# Substitutions in an antibody Fv against a staphylococcal helix-turn-helix regulator

Our target is a helix-turn-helix transcriptional regulator from Staphylococcus, possibly just one domain of it.

Target sequence: MDILINLRKRHELTLKQLKDELNKISDLSFDEKRLWQFEKGEKNPTEIEAEVLGHYFNLPYEEFIYFN

Starting Fv, with its heavy (HC) and light (LC) chains each numbered sequentially: VH: QVQLVESGGGVVRPGRSLRLSCAASGFTLSNYNMNWVRQAPGKGLEWVAYISYDGSSQYYRDSVKGRFTISRDDSKNTLYLQMNSLRTEDTAVYYCAREGGDGSGPPQPRQGFDVWGLGTTVTVSS VL: DIVMTQSPLSLSVTPGEPASISCRSSQSLNKVLKYGPLDWYLQKPGHSPQLLIYLASKRASGVPDRFSGSGSGTEYTLKISRVEAEDVGVYYCMQGLRIPYTFGQGTKLEIK

The two are predicted to dock like this:
């Protein structure tokens, strides 16, 4: 998903740094491979993962969720 | 000084349109997500609409969807709410509100609605 | 929609005494988040709302330390350790987890 790539780059974060930040604010265990898969469109965030992404980036979680 | 000032409110009959403006000063609007919140006379606060910092996403409460349009003109540092097909239940004071941040722009930690405008009154009556 | 329910809806407090306002959400605001996106706002008579607390417990800039927020899951509390005359107004909680963002009904605080 292009929104996630653009947000991460705007923050000047590596995938490792983003993973570490997301895991600081949640009980989830994001890893770099899964975040990379989101960016490439190979996997979609779950609803709960989208909530964490939305919270971190200060955007509605709907920005990170696909229905269907 | 950080400030939001709404304008464009008024008294109109049902079915008419109004365009609200929210002029931002003391900060760069394009660094923030923005919202409209309204308050009917003697009632509580009600969220109305959201627009992302880059204008790419907009969300609306169901009761205004299809009638209201939130927009931003970052070159004028101004937020807008176009209100079409107004109904009596749209009568309220309308506030624009900034989602909080440190001024470096999204993404940033969520800090609630940290700056509110002064409000502009919309009255829809027959 | 996430429904936010405040209690009490009105309270009357002697100056210098503590006050406590509760807010319940119809679903957890932090199932996996460490801090729920729960805000508290004060609207003084004739004024725009102002942010007091965000992320359930963090004070906004310029907010006195007599205001504190706590809670998680579905239950949140705003406390004022010593009420002052300037604290009069209506207090609202708001959830920022899901669109539509939703407010509680408000709690009117008055001085005895």
């Amino acid at each position: 998903m292009d929104i996630l790539i653009n947000l991460r780059k705007r923050h000047e974060l590596t995938l490792k740094q983003l993973k570490d930040e997301l895991n600081k604010i949640s009980d989830l265990s994001f890893d770099e491979k899964r975040l990379w898969q989101f960016e490439k469109g190979e996997k979609n965030p779950t609803e709960i993962e989208a909530e964490v992404l939305g919270h971190y980036f200060n955007l509605p979680y709907e920005e990170f969720i696909y229905f269907n | 000084q950080v400030q939001l000032v709404e304008s464009g409110g008024g008294v109109v009959r049902p079915g008419r349109s109004l365009r609200l403006s929210c002029a931002a000063s003391g900060f760069t609007l394009s660094n923030y997500n923005m919202n409209w919140v309204r308050q009917a006379p003697g009632k509580g606060l009600e969220w109305v609409a959201y627009i992302s910092y880059d204008g790419s996403s907009q969300y609306y409460r169901d009761s205004v969807k299809g009638r209201f349009t939130i927009s931003r003109d970052d070159s004028k540092n101004t937020l807008y709410l176009q209100m079409n097909s107004l109904r009596t239940e749209d009568t309220a004071v309308y506030y624009c509100a900034r989602e909080g941040g440190d001024g470096s722009g999204p993404p940033q930690p969520r800090q609630g609605f940290d700056v509110w405008g002064l409000g502009t009154t919309v009255t829809v009556s027959s | 929609d996430i429904v936010m329910t405040q209690s009490p809806l009105s309270l009357s407090v002697t100056p210098g005494e503590p006050a406590s306002i509760s807010c319940r959400s119809s679903q957890s605001l932090n199932k996996v988040l460490k801090y729920g996106p729960l805000d508290w706002y004060l609207q003084k008579p004739g004024h725009s709302p102002q942010l007091l607390i965000y992320l359930a417990s963090k004070r906004a800039s310029g907010v006195p330390d007599r205001f504190s927020g706590s809670g998680s899951g579905t239950e949140y509390t705003l406390k004022i350790s010593r009420v002052e005359a300037e604290d009069v107004g209506v207090y609202y909680c708001m959830q920022g987890l899901r669109i539509p963002y939703t407010f509680g009904q408000g709690t009117k605080l008055e001085i005895k």

Every structure and every effect on binding that we discuss comes from computational prediction, and none from a laboratory measurement.

## Trial 1: LC L97F

When introduced into the starting binder, LC L97F has essentially no predicted effect on binding. This leucine in CDR-L3 rests against target E51, and the larger phenylalanine finds the same partner. Elsewhere, the backbone of HC R110 gains a hydrogen bond to target N58, with no evident benefit. We stay with the starting design.

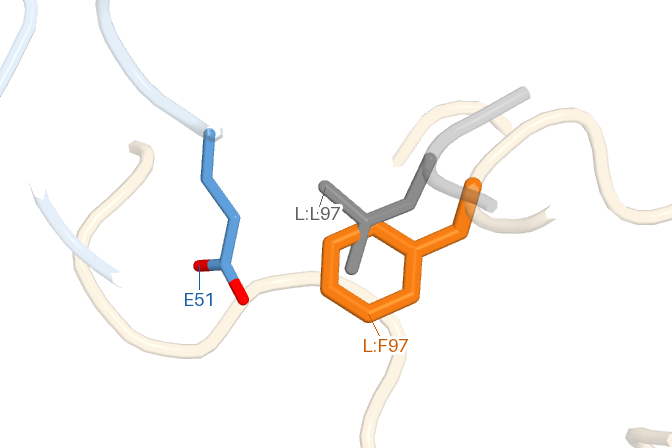
LC L97F beside target E51, with the old side chain in gray, the new one in orange and target residues in blue. Dashes in these pictures mark polar contacts in a single prediction; some don't hold up in repeat predictions, and the text doesn't count them.

## Trial 2: LC L97I and LC R98N

LC L97I with LC R98N: a worse binder, by prediction. The original arginine in CDR-L3 forms salt bridges with target E47 and E51 and lies against target Y61. Asparagine is shorter and uncharged, while isoleucine branches closer to the backbone than leucine. But this variant cannot be placed reliably on the target, so we have no new contacts to read and cannot say which substitution matters. Neither is kept.

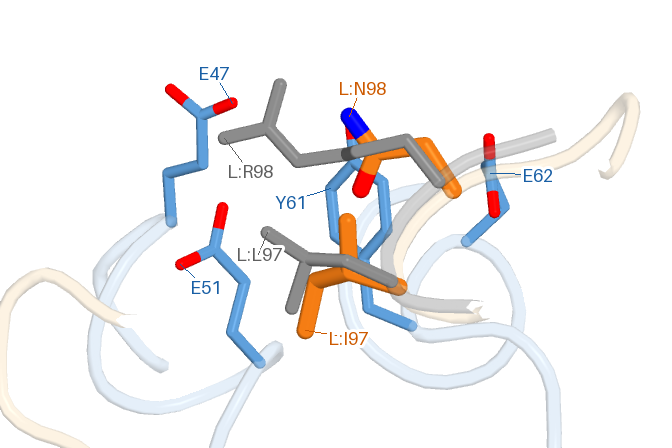
LC R98N and LC L97I, with target E47, E51, Y61 and E62.

## Trial 3: HC G103F

Now we turn to HC G103F, and predicted binding improves greatly. The glycine, in CDR-H3, has no steady contact with the target. Phenylalanine settles against target N58 and L59, and its backbone forms a hydrogen bond with target R10. The backbone of HC R110 also picks up target N58.

Why might that help? The ring probably covers surface that glycine leaves exposed, and replacing so flexible a residue may also steady the loop. This becomes the best design so far.

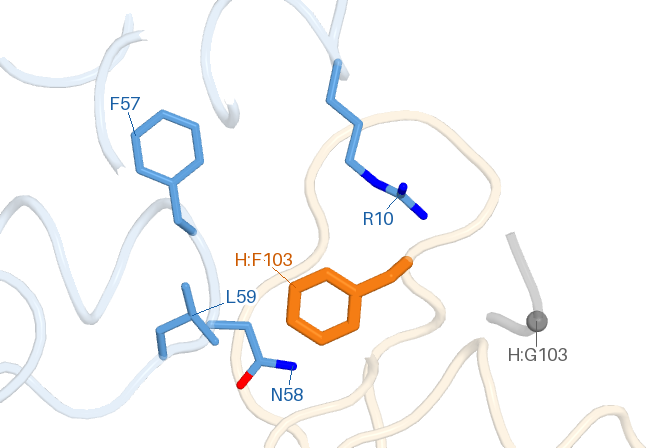
HC G103F near target R10, F57, N58 and L59, with the old binder laid onto the new pose.

## Trial 4: LC L97F

The effect of LC L97F, now alongside HC F103: predicted binding improves over the best design so far. Just as before, both side chains lean on target E51. The differences appear in CDR-L1. The backbone of LC K31 bonds to target E51 and LC L33 moves against it, while LC V32 and LC K34 give up their backbone bonds to target D27 and I25.

So a substitution that is neutral in one background helps in another. Its own contact does not explain that, though the shift of CDR-L1 toward target E51 might. We carry LC F97 forward.

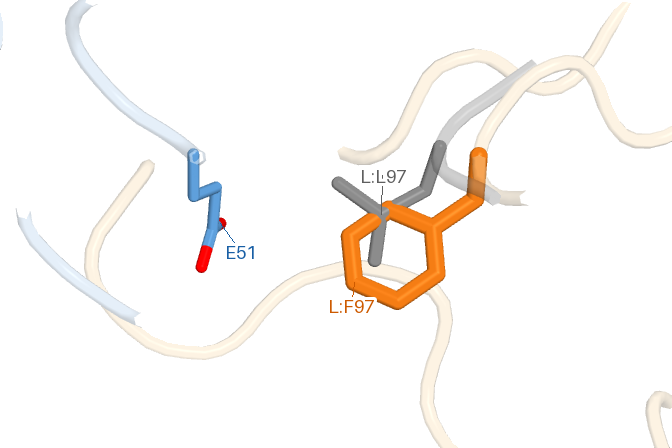
LC L97F and target E51.

## Trial 5: LC R98K

LC R98K probably makes no difference to binding, according to the prediction. Lysine keeps the positive charge and the contact with target Y61, but loses arginine's salt bridge to target E47. That suggests the bridge is worth little here, as often happens when water competes for surface charges. The arginine stays.

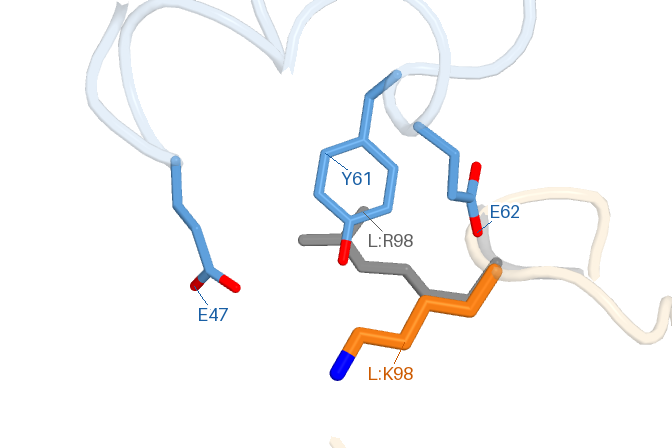
LC R98K, with target E47, Y61 and E62.

## Trial 6: HC Y53K

When introduced into this binder, HC Y53K is predicted to impair binding severely. The tyrosine in CDR-H2 lies against target R10 and L59, whereas lysine only grazes target F57 and L59. HC Y59 also loses its contact with target P60. We have traded a broad ring for a thin, flexible chain, and a positive charge near target R10 may add to the cost. We keep the tyrosine.

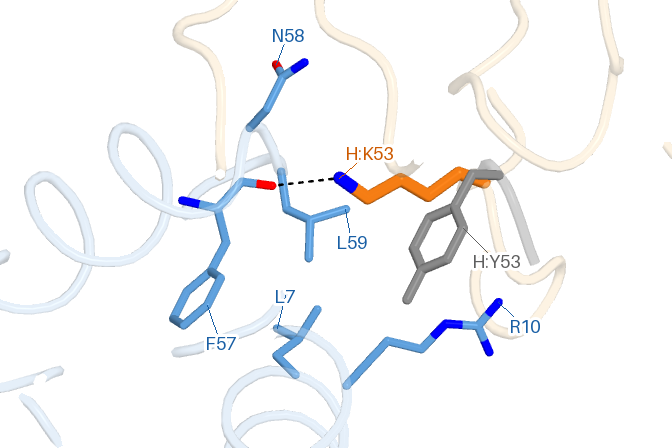
HC Y53K among target L7, R10, F57, N58 and L59.

## Trial 7: HC S104Q

HC S104Q: no real change in computed binding. Serine at this CDR-H3 position only brushes target R10, and the longer glutamine does no more. Even right beside HC F103, a side chain can apparently contribute very little. We leave the serine in place.

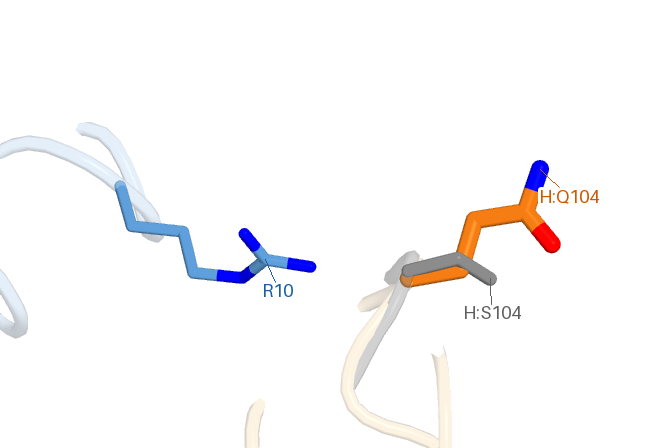
HC S104Q and target R10.

## Trial 8: HC Y50R and HC P106L

Here the pair is HC Y50R and HC P106L, and predicted binding worsens sharply. In CDR-H2, the tyrosine sits against target P60, a common pairing of aromatic ring and proline. Arginine instead bonds to the backbone of target N58. In CDR-H3, the proline skims target H11 and its replacement skims target L13.

HC Y53 also loses target L59, and CDR-L1 returns to its earlier backbone bonds, although LC K31 gains a salt bridge to target E51. Lost ring packing is a plausible cause, but removing a proline could loosen CDR-H3 too. We take neither substitution.

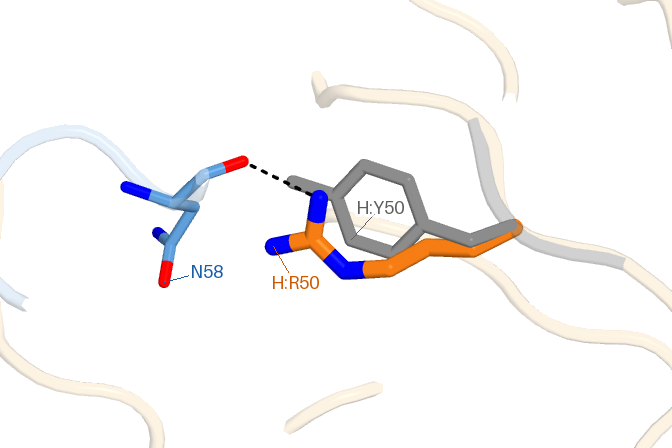
HC Y50R near target N58, with the old binder laid onto the new pose.

## Trial 9: HC Y59N and LC V32Y

The effect of HC Y59N with LC V32Y: modelled binding falls far below the best design so far. HC Y59, in CDR-H2, spans target P60, E62 and E63 and forms a hydrogen bond with E63. Asparagine hardly reaches that surface.

In CDR-L1, the valine nestles among target L28, I48 and E51, with its backbone bonded to E51. Tyrosine retains target I48 and bonds backbone to backbone with target D27, while LC K31 and LC L33 lose contacts with target E51. With both regions disturbed, this trial cannot divide the blame. Both substitutions are dropped.

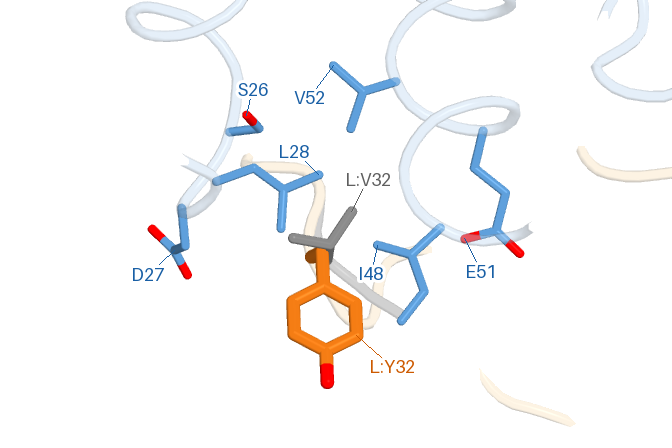
LC V32Y, with target S26, D27, L28, I48, E51 and V52.

## Trial 10: HC Y53L and HC Y59F

Together, HC Y53L and HC Y59F are expected to impair binding greatly. Leucine makes only glancing contact with target R10 and L59, where the tyrosine sits snugly. Phenylalanine still covers target P60 and E62, but it lacks the hydroxyl and loses target E63.

Either loss could matter. Notice, though, that neither lysine nor leucine reproduces the packing of HC Y53, which suggests that the ring's shape counts. Both tyrosines stay.

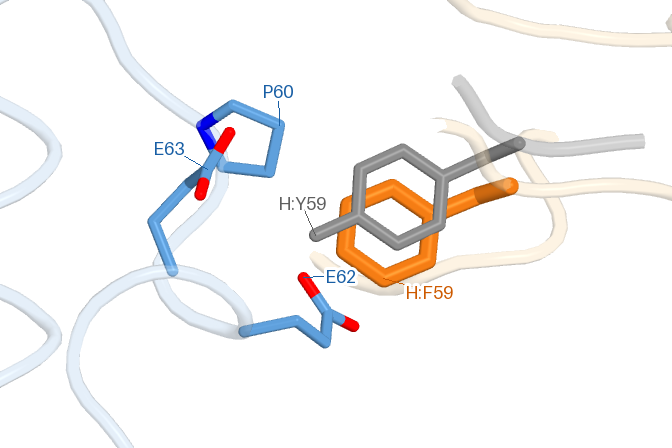
HC Y59F beside target P60, E62 and E63.

## Trial 11: HC G105K and LC R98E

When introduced together, HC G105K and LC R98E improve predicted binding. In CDR-H3, lysine simply keeps glycine's backbone hydrogen bond to target H11. In CDR-L3, glutamate gives up the salt bridge to target E47, stays against target Y61 and adds a hydrogen bond to it.

Elsewhere, LC F97 reaches target Y61 and HC P109 meets target H55. Meanwhile HC Y59 loses target E62, and the backbones of HC G101 and HC R110 release target N58.

You might expect a negative charge near target E47 and E51 to hurt, but trial 5 already suggests that the bridge is dispensable. The gain could come from the contacts at target Y61 or from a reshaped CDR-H3, so neither substitution gets sole credit. We carry both forward.

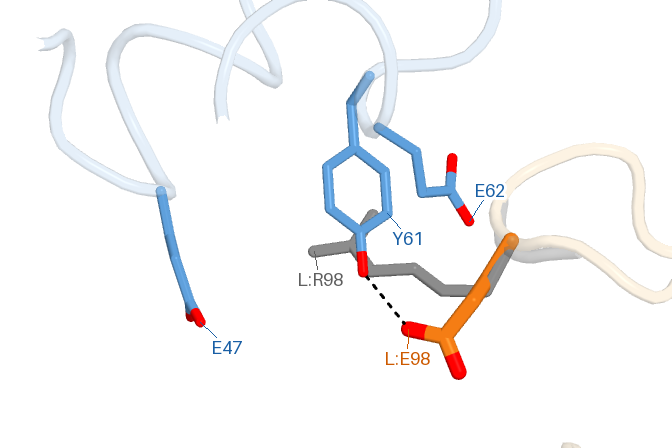
LC R98E, with target E47, Y61 and E62.

## Trial 12: HC F103I

HC F103I: a much worse binder, as modelled. Isoleucine touches target R10 but loses both the backbone bond to it and the packing against target N58 and L59. HC P109 also leaves target H55. Since glycine and isoleucine both fall well short, this site seems to reward a flat ring with reach, beyond mere hydrophobicity. We keep the phenylalanine.

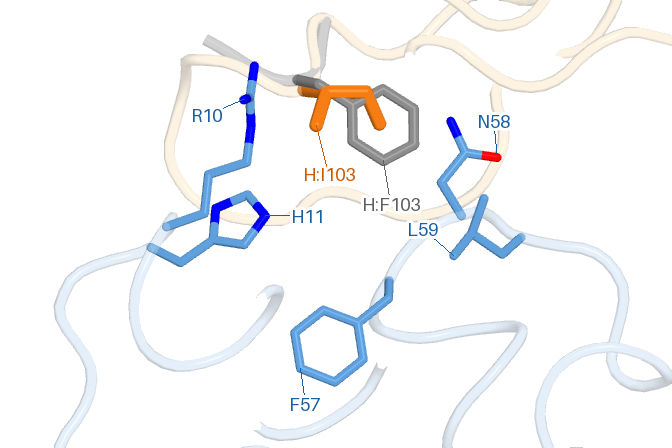
HC F103I among target R10, H11, F57, N58 and L59.

## Trial 13: LC V32Y

This time it is LC V32Y on its own, and predicted binding worsens greatly. Valine fits against target S26, L28 and I48. Tyrosine keeps only I48 of these and again pairs its backbone with target D27. The backbones of LC residues 31, 32 and 33 all lose their hydrogen bonds to target E51.

The likely reading is that the ring is too bulky for this niche and pushes the loop off the glutamate. New contacts elsewhere, including LC L33 with target V52, do not compensate. The valine stays.

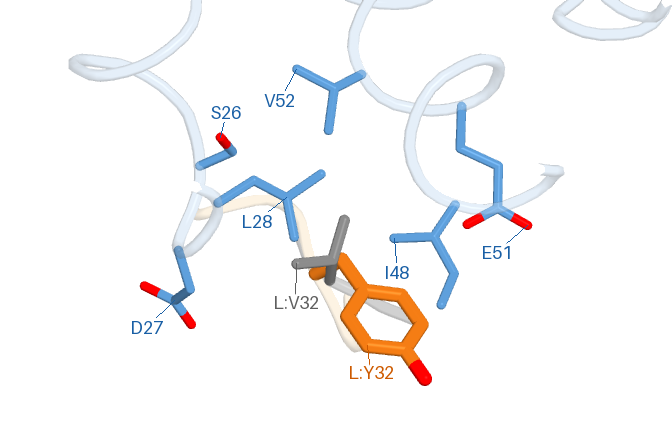
LC V32Y near target S26, D27, L28, I48, E51 and V52.

## Trial 14: LC V32Y and LC F97L

The effect of LC V32Y with LC F97L: computed binding is greatly reduced from the best design so far. The tyrosine touches target L28 and I48, but CDR-L1 again exchanges its backbone bonds to target E51 for one to target D27. Leucine at LC 97 keeps target E51 and loses target Y61. Because LC V32Y alone produces a large drop, we learn little about the leucine. Neither is kept.

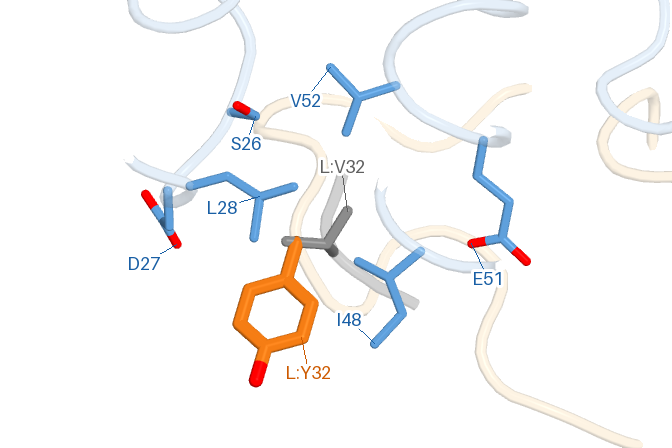
LC V32Y, shown with target S26, D27, L28, I48, E51 and V52.

## Trial 15: HC N33L and LC I99V

HC N33L with LC I99V probably impairs binding, and the predicted loss is large. The asparagine in CDR-H1 forms a hydrogen bond with the backbone of target N58. Leucine lies against target N58 and L59, but its side chain cannot make that bond. In CDR-L3, valine preserves the backbone bond to target E62 while its packing moves from E62 to P60.

LC K31 and LC V32 also lose their bonds to target E51. The missing asparagine bond is a tempting explanation, but nothing isolates it. We discard both substitutions.

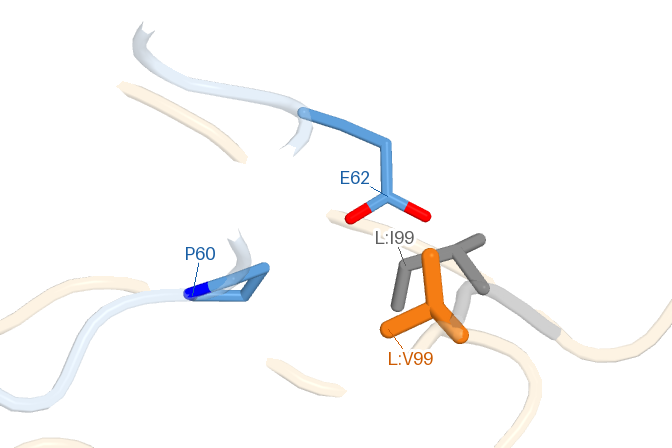
LC I99V beside target P60 and E62.

## Trial 16: HC R110S

When introduced into this binder, HC R110S leaves predicted binding about the same. The arginine in CDR-H3 scarcely meets target N58, while serine bonds to it through the backbone. That bond has come and gone with arginine in place, so neither it nor the long side chain looks decisive. The substitution is not carried forward.

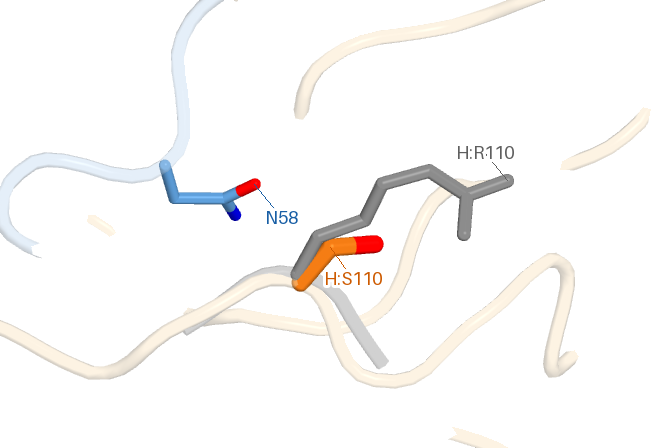
HC R110S and target N58.

## Trial 17: LC L55Y

LC L55Y: no appreciable change in predicted binding. Leucine in CDR-L2 rests against target H55, and so does tyrosine. The site seems to accept either shape, and the ring finds no additional partner. We keep the leucine.

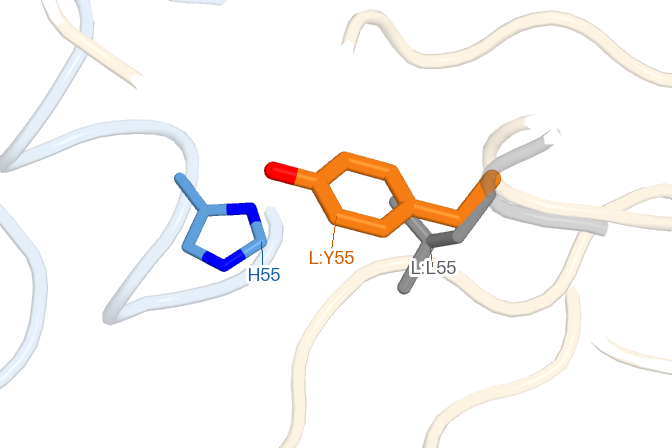
LC L55Y and target H55.

## The best design overall

The best design is the one from trial 11. It carries HC G103F, HC G105K, LC L97F and LC R98E, has a confidently modelled interface, and is predicted to bind far better than the starting Fv.

Its sequence: VH: QVQLVESGGGVVRPGRSLRLSCAASGFTLSNYNMNWVRQAPGKGLEWVAYISYDGSSQYYRDSVKGRFTISRDDSKNTLYLQMNSLRTEDTAVYYCAREGGDFSKPPQPRQGFDVWGLGTTVTVSS VL: DIVMTQSPLSLSVTPGEPASISCRSSQSLNKVLKYGPLDWYLQKPGHSPQLLIYLASKRASGVPDRFSGSGSGTEYTLKISRVEAEDVGVYYCMQGFEIPYTFGQGTKLEIK

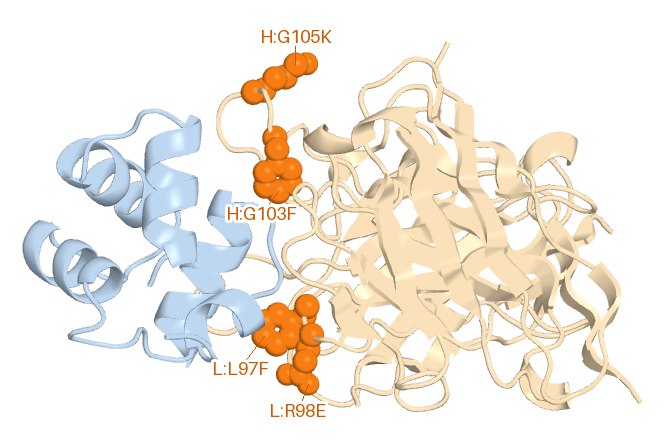
The whole final complex, with the target in pale blue, the binder in pale orange and the side chains that differ from the start as orange spheres.

## What this target wants from a binder

The predictions favor aromatic rings over target R10 and the stretch from N58 to E63. The clearest cases are phenylalanine at HC 103 and tyrosine at HC 53. HC Y50, HC Y59 and the hydrogen-bonding HC N33 also look worth preserving, although that evidence comes from paired substitutions.

On the light chain, they favor a compact valine at LC 32, where the CDR-L1 backbone gathers around target E51, and phenylalanine at LC 97 once HC F103 is present. LC 98 touches target Y61 and need not be positive: glutamate is favored there, at least together with HC K105. HC 104, HC 110 and LC 55 each tolerate the one alternative tried.

What should you avoid? By these predictions, avoid replacing the heavy chain's interface rings with charged or aliphatic side chains, and avoid a bulky ring at LC 32. And be wary of assuming that a salt bridge matters just because you can see it, since the one to target E47 appears expendable.